Shaping a minibinder against the spore protein Tlp

The starting design is a 94-residue minibinder that lays its second and third helices against Tlp, a small, acid-soluble spore protein from Bacillaceae. Each effect reported here is judged from a predicted interface, so structures and outcomes alike are computed rather than measured.

Target sequence: MKANADDRRDNAEKLKSMVQDTIENIHDAEASLEFTDSDIQKKAIKEKNQRRKQSIESMRNEIKDESKQ

Starting binder: SINAEGMNEEEFMAHLRGLEARLDRLERILAGEATEAELRAILRSLNSIGATLRVYLDAIQALPRAERQAVKQRIRRIFDRMPSIKERAERALQ

Predicted structure:
């Protein structure tokens, strides 16, 4: 029965798509910094991007786990 | 203050067309003899547009992916026009 392996592959592909979307969100947020005049808001944007980078690392680790038998 | 809650793809696209029209007006002001007050208003408008676009980048996450990506590409085209407008206004203020 391969339903569990198919579920793990589907989960891994979803995570890969989420990683790519998160990378794009980082890039878009970085582009917005030039049009942000508040230092407090600039810091908030950079801190959110740092959390996005940590989330990417977590998702990449989960992708590895979903690939194991 | 900026609220995009519950907007669909068509509503996002209509608002983005409005922002594009605002950029067109800023470029027309720059093409003439803009006063110092007008140049400073351009810079404030760019920051306002940037704030609106940041709200939209978060709000579009609720859309189906194909619609989200279509709206995102239009947002990026607006962001791509903004640095040149800013640099021209800043240079004119010097």
């Amino acid at each position: 029965m391969k339903a569990n392996a198919d579920d793990r592959r589907d989960n891994a592909e979803k995570l890969k798509s989420m990683v790519q979307d998160t990378i794009e969100n980082i890039h878009d947020a970085e582009a917005s910094l030039e049009f942000t005049d508040s230092d407090i808001q600039k810091k908030a944007i950079k801190e959110k991007n740092q959390r996005r980078k940590q989330s990417i690392e977590s998702m990449r680790n989960e992708i590895k786990d979903e690939s194991k038998q | 203050s900026i609220n995009a809650e519950g907007m669909n793809e068509e509503e996002f696209m209509a608002h983005l067309r409005g922002l594009e029209a605002r950029l067109d007006r800023l470029e027309r002001i720059l093409a003439g003899e803009a006063t110092e007050a007008e140049l400073r208003a351009i810079l404030r408008s760019l920051n306002s547009i940037g704030a609106t676009l940041r709200v939209y980048l978060d709000a579009i996450q609720a859309l189906p992916r194909a619609e989200r990506q279509a709206v995102k590409q239009r947002i990026r085209r607006i962001f791509d026009r903004m640095p040149s407008i800013k640099e021209r206004a800043e240079r004119a203020l010097q």

Along binder helix 3, R65, R68, K72 and R76 face an acidic stripe on the target made of D21, E24 and D28. Farther along, binder F79, M82, P83 and K86 gather around target F35. Helix 2 meets the target's loop, T36 and D37, through R54 and N47, while binder D58 pairs with target K48 and R52.

Each trial makes substitutions in the template, meaning the best binder so far. The starting design is the first template.

Trial 1. Q: What does R54→G/K72→T do, when R54 hydrogen-bonds to target T36 and rests on S32, and K72 pairs with target E24 and hydrogen-bonds to N25? A: It brings a large predicted loss. The variant has no reliable placement on the target. Both substitutions remove long, charged side chains, and glycine can also loosen a helix, so either could be responsible.

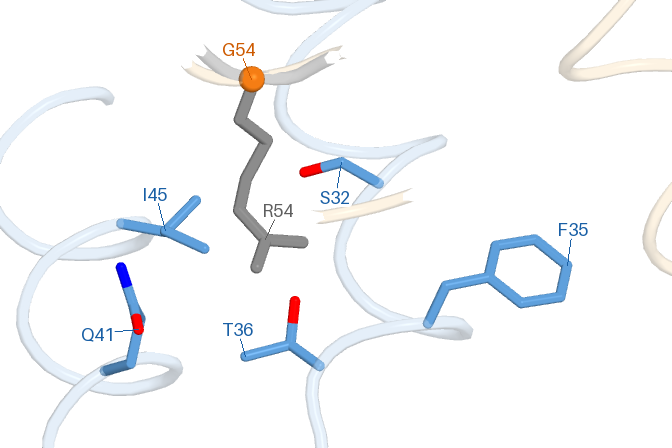
R54→G, overlaid on the template's pose, with the old side chain in gray, the new residue in orange and target S32, F35, T36, Q41 and I45 in blue. Throughout, dashed lines are the polar contacts of just the one model drawn; only those that persist from model to model count as bonds in the text.

Trial 2. Q: Binder M82 lies against the ring of target F35, so how does M82→Y fare? A: Predicted affinity decreases. The binder's position becomes uncertain, leaving no new contacts to inspect. A rigid tyrosine ring may fit this space less easily than flexible methionine.

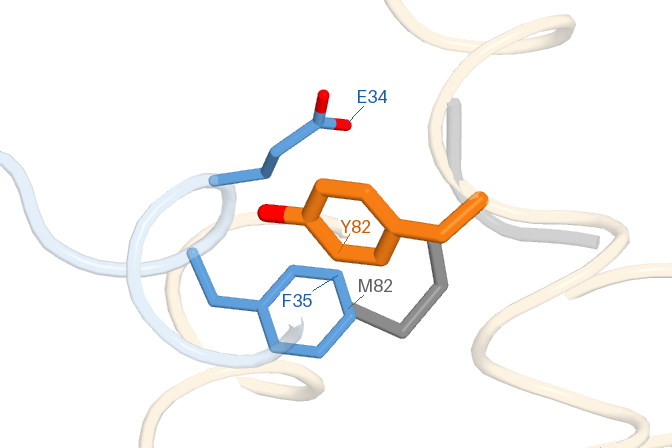
M82→Y beside target E34 and F35.

Trial 3. Q: What follows from R68→L/F79→V, where R68 forms a salt bridge with target D21 and F79 sits against target S32 and F35? A: The predicted effect is strongly negative. No dependable complex emerges. Leucine cannot pair with an acid, and valine covers much less surface than phenylalanine, and both changes may contribute.

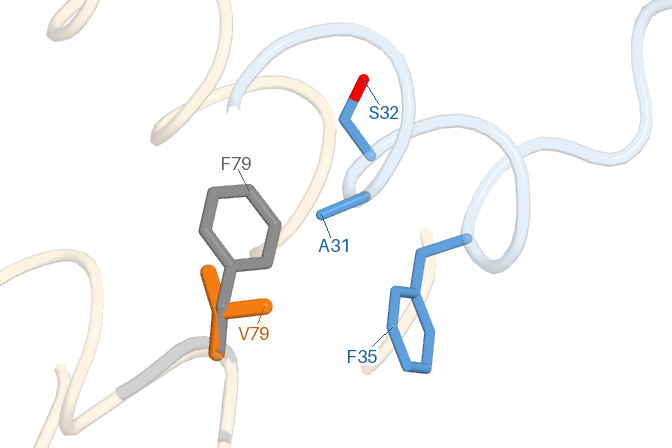
F79→V with target A31, S32 and F35.

Trial 4. Q: How about Q69→N/F79→I, which alters the binder's hydrogen-bond partner for target E24 and its ring against S32 and F35? A: This pair is predicted to diminish binding. How the variant docks is unclear. Asparagine may be too short to reach the acid, and branched isoleucine may be a poor stand-in for a flat ring.

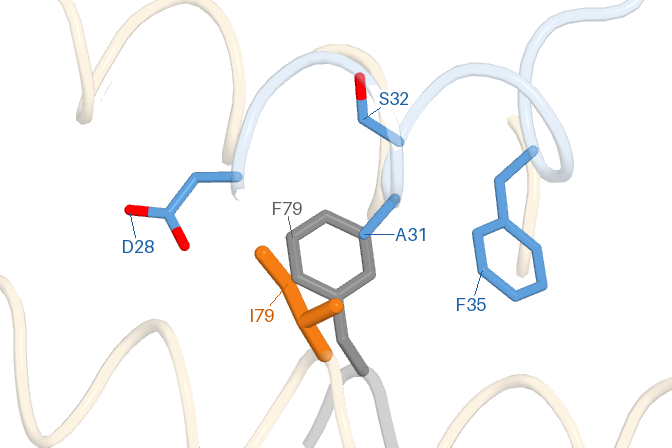
F79→I near target D28, A31, S32 and F35.

Trial 5. Q: Binder N47 hydrogen-bonds to target D37, and L57 leans on target D28. What comes of N47→Q/L57→K? A: Predicted affinity decreases sharply. Lysine near an aspartate sounds reasonable, and glutamine keeps the amide of asparagine, but the modelled arrangement is too uncertain for contacts to explain the result.

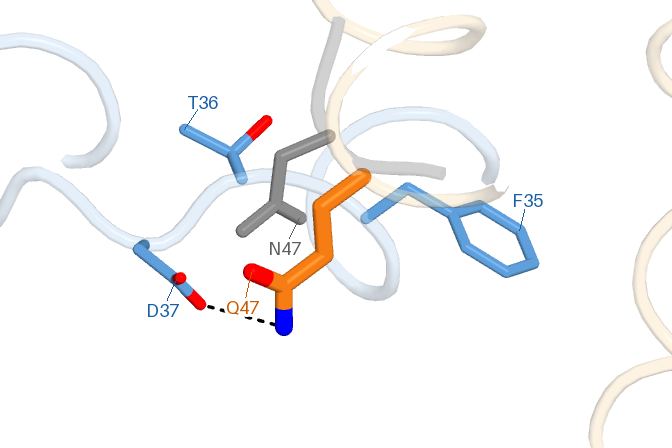
N47→Q next to target F35, T36 and D37.

Trial 6. Q: What does K72→E do to a binder position that bridges to target E24 and hydrogen-bonds to N25? A: The predicted loss is large. The binder no longer has a well-defined seat. This lone substitution puts a negative charge close to target D21, E24 and D28, probably turning attraction into repulsion.

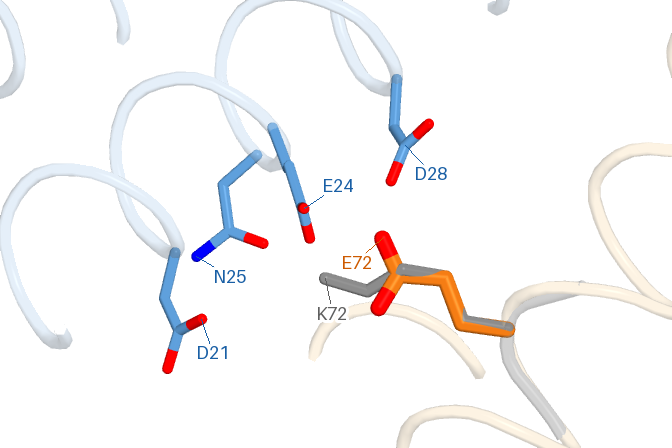
K72→E, overlaid on the template's pose, with target D21, E24, N25 and D28.

Trial 7. Q: What happens with R54→A, trimming the arginine that touches target S32 and hydrogen-bonds to T36? A: The predicted effect is negative. A54 only grazes target S32 and Q41, and binder K86 stops packing against target E34. Alanine suits a helix well, so the likely cost is the missing reach and hydrogen bonding of arginine.

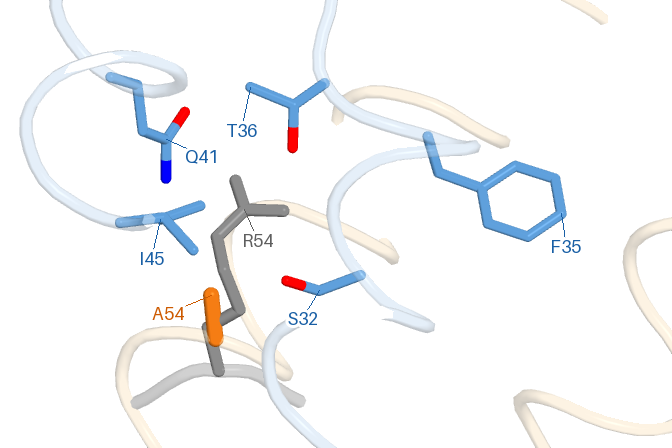
R54→A among target S32, F35, T36, Q41 and I45.

Trial 8. Q: With binder K72 engaging target E24 and N25, and P83 touching target F35, how does K72→L/P83→L turn out? A: It is predicted to diminish binding greatly. There is no trustworthy pose. Removing a positive charge from the acidic stripe is a plausible cause, although the effect of L83 cannot be separated from it.

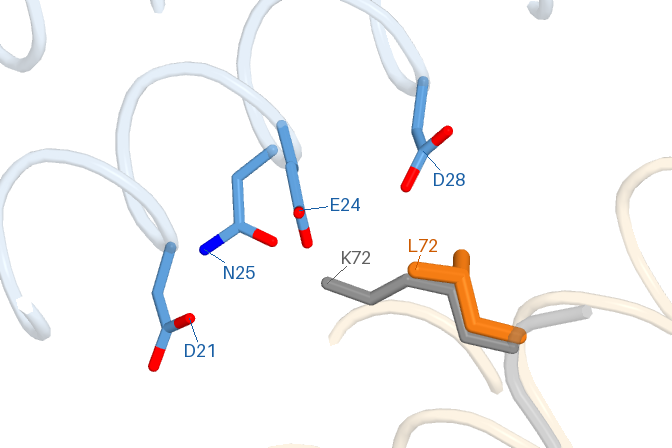
K72→L, overlaid on the template's pose, facing target D21, E24, N25 and D28.

Trial 9. Q: What does N47→I/D58→E do, given that N47 hydrogen-bonds to target D37 and D58 pairs with target K48 and R52? A: Predicted affinity increases, and this variant becomes the template. I47 packs against target F35 as well as D37, and E58 keeps both salt bridges, though binder K86 loses its hydrogen bond to the backbone of target E34. Extra nonpolar cover for F35 may be the benefit, but the longer acid could also help.

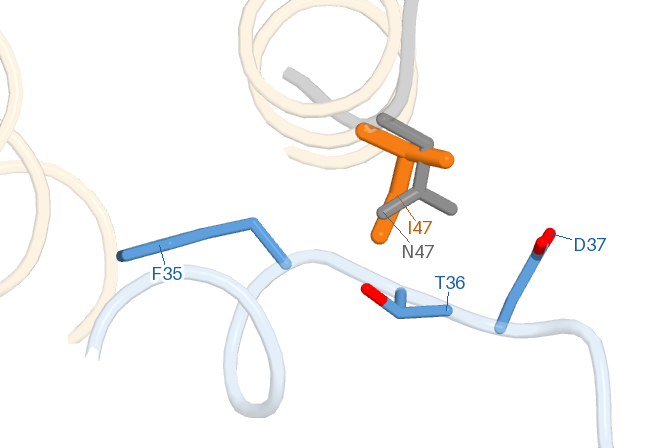
N47→I beside target F35, T36 and D37.

Trial 10. Q: Binder R65 starts out paired with target D21, and R76 with target E24 and D28. What is the effect of R65→L/R76→E? A: A large predicted loss follows. The two chains find no convincing fit. The substitutions remove two positive charges and add a negative one opposite the acidic stripe, which probably spoils the charge match.

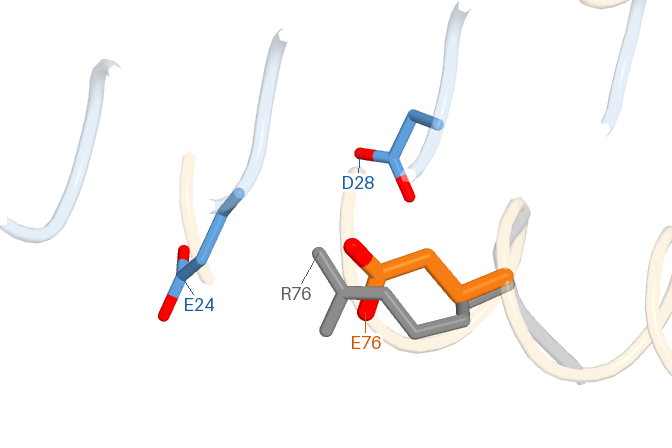
R76→E, overlaid on the template's pose, with target E24 and D28.

Trial 11. Q: How does M82→V/K86→I fare, when both old residues touch target F35 and K86 also forms a salt bridge with target E34? A: Predicted affinity decreases steeply. The new contacts cannot be read with confidence. Isoleucine cannot keep the salt bridge, and both replacements branch close to the backbone, so they may wrap around F35 less well.

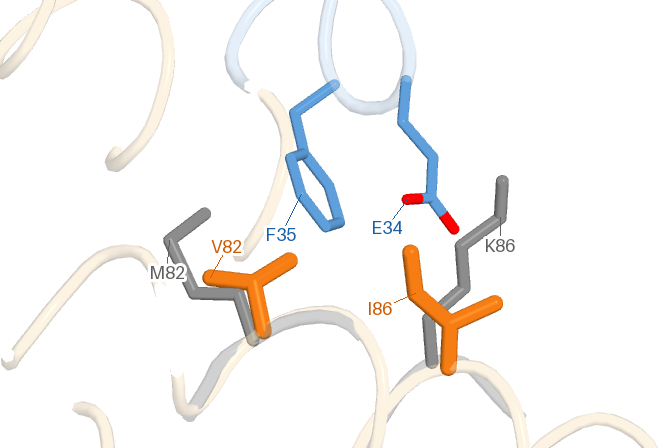
M82→V/K86→I, overlaid on the template's pose, with target E34 and F35.

Trial 12. Q: What about R68→K/K72→R, where R68 pairs with target D21 and K72 engages target E24 and N25? A: The swap is predicted to boost binding and is carried into the template. K68 keeps the bridge to D21, while R72 bridges to target D21 and D28, packs against E24 and D28, and hydrogen-bonds to N25. Binder Q61 gains a hydrogen bond to N25, while binder L46 and Q69 lose their contacts with F35 and E24, respectively. Arginine's broad charged tip seems to reach more partners from position 72, though neither substitution is tested alone.

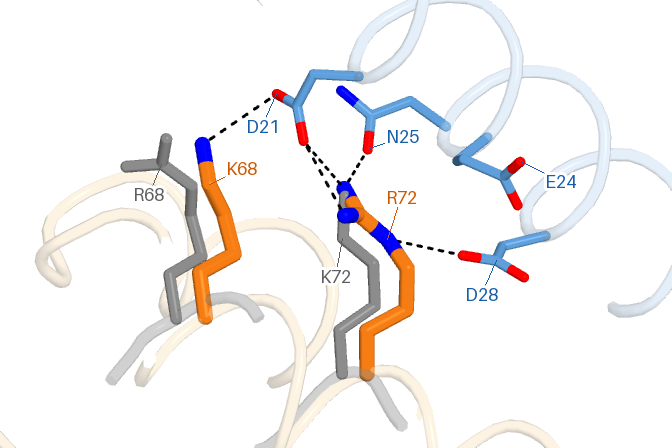
R68→K/K72→R opposite target D21, E24, N25 and D28.

Trial 13. Q: Binder I47 touches target F35 and D37, so what does the reversal I47→N do? A: The result is a predicted loss. N47 touches only D37, although binder K86 regains its hydrogen bond to the backbone of target E34. Because E58 stays in place, this trial shows that isoleucine itself contributes, probably through its packing against F35.

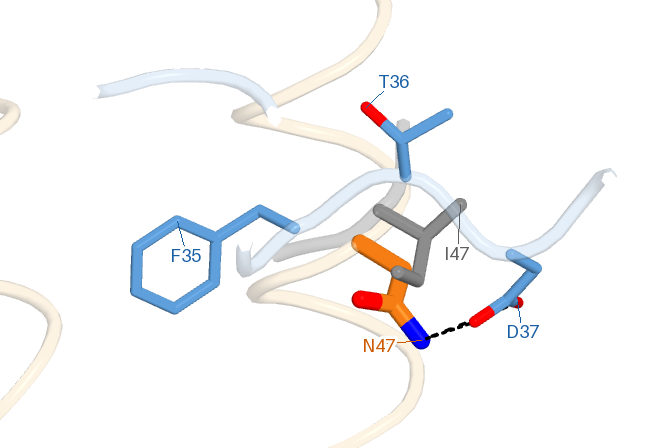
I47→N with target F35, T36 and D37.

Trial 14. Q: What comes of R72→K/F79→A, when R72 spans target D21, E24, N25 and D28, and F79 rests on target S32 and F35? A: The predicted effect is heavily negative. The binder moves, putting K72 against target L33 and A79 against target I26, and binder Q61 loses its bond to N25. Weakening two separate anchors at once may leave too little to hold the earlier arrangement.

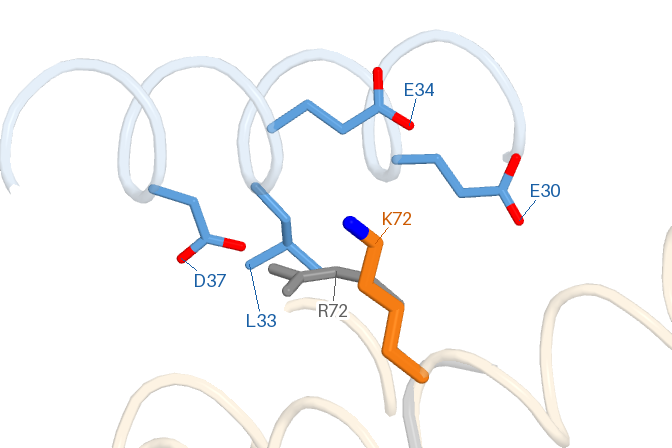
R72→K, with the template binder overlaid on the variant's pose, near target E30, L33, E34 and D37.

Trial 15. Q: Binder R54 now touches target S32 and I45 and hydrogen-bonds to T36, Q41 and the F35 backbone, while R72 spans the acidic stripe. How does R54→K/R72→Y do? A: Predicted affinity decreases by a wide margin. No clear docking arrangement remains. Lysine keeps the charge but probably cannot reproduce arginine's spread of hydrogen bonds, and tyrosine offers the acids no positive charge.

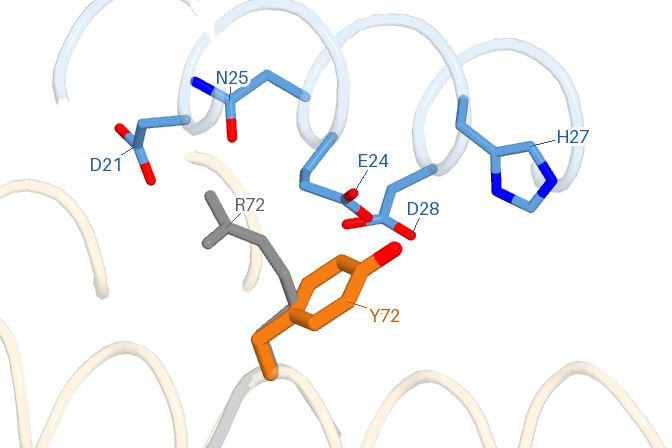
R72→Y, overlaid on the template's pose, with target D21, E24, N25, H27 and D28.

Trial 16. Q: What does P83→R do, replacing a proline that sits against target F35? A: It yields a predicted gain, and R83 joins the template. The arginine lies along target E34 and forms a salt bridge with it, and binder L46 regains contact with F35. The added charge pair is a likely reason, and removing proline may also steady helix 3.

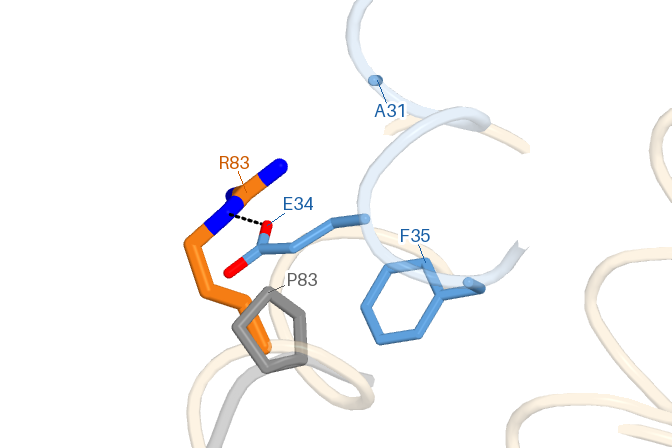
P83→R beside target A31, E34 and F35.

Trial 17. Q: With binder I47 against target F35, T36 and D37, and R83 paired with target E34, what follows from I47→E/R83→L? A: The pair is predicted to diminish binding. E47 sits close to the like-charged D37, and L83 touches F35 instead of E34. Binder R54 gains a hydrogen bond to target Q41, but apparently this does not offset the repulsion, the reduced packing at position 47 and the missing salt bridge.

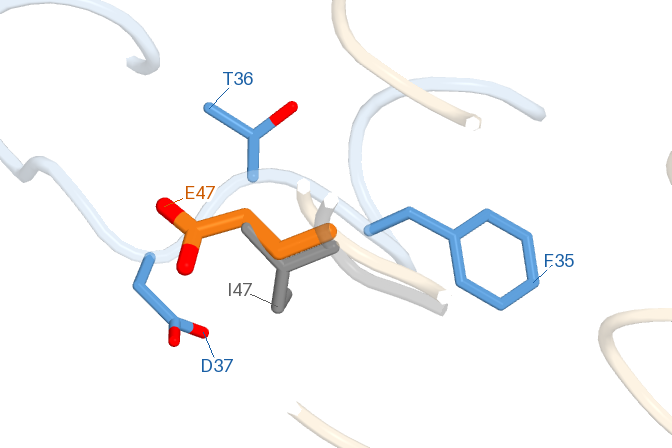
I47→E next to target F35, T36 and D37.

Trial 18. Q: How does I47→P/R54→L fare, when I47 covers target F35, T36 and D37, and R54 hydrogen-bonds to target T36 and the F35 backbone? A: The predicted effect is negative. P47 touches only D37, and L54 settles against target A29, S32 and I45 without those hydrogen bonds. Both changes probably loosen the hold around the target's loop, and proline may also strain helix 2.

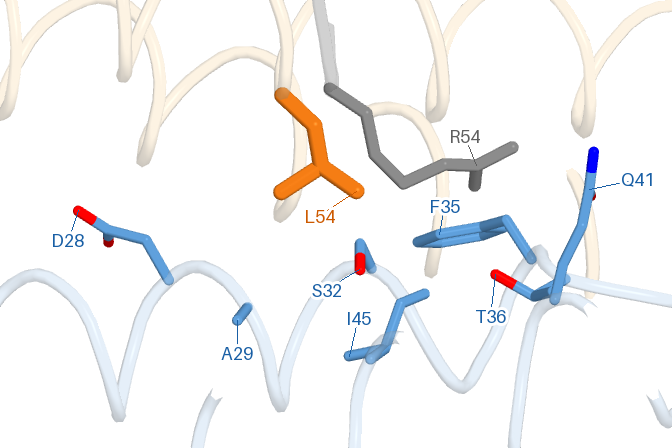
R54→L among target D28, A29, S32, F35, T36, Q41 and I45.

The best design overall is the template from trial 16. It carries N47→I/D58→E/R68→K/K72→R/P83→R, has a confidently modelled interface, and shows a large predicted gain over the start.

Final binder: SINAEGMNEEEFMAHLRGLEARLDRLERILAGEATEAELRAILRSLISIGATLRVYLEAIQALPRAEKQAVRQRIRRIFDRMRSIKERAERALQ

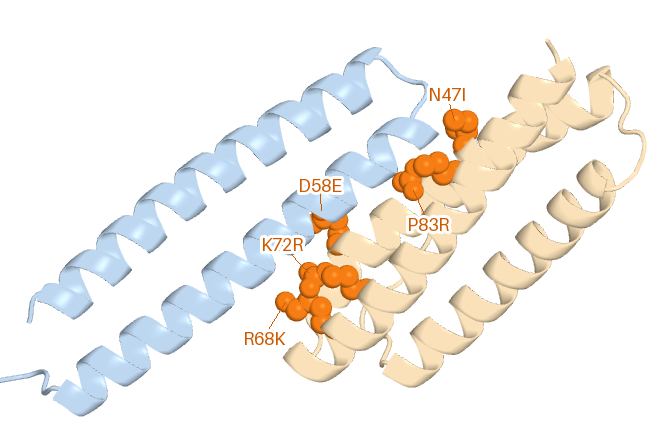
The whole final complex, with the target in pale blue, the binder in pale orange and the side chains that differ from the start as orange spheres.

So what does Tlp want from a binder? The predictions first favor long, positive side chains along its acidic stripe of D21, E24 and D28. Binder K68, R72 and R76 supply them. The evidence is clearest at position 72, where charge reversal alone causes a large predicted loss. Charge matching continues elsewhere, with binder R83 and K86 meeting target E34, and binder E58 meeting target K48 and R52.

They also favor nonpolar cover around target F35, provided by binder L46, I47, F79 and M82. Single substitutions support isoleucine over asparagine at 47 and methionine over tyrosine at 82. Phenylalanine at 79 looks worth keeping, although it is only ever replaced alongside another residue. At binder position 54, the preference is for arginine, which reaches target T36 and the F35 backbone with hydrogen bonds.

The predictions argue against placing acids opposite the target's acidic stripe or D37, stripping positive charges from helix 3, and shortening binder R54 or F79. The favored binder surrounds the target's F35 ring closely and meets the charged residues on either side of it with opposite charges.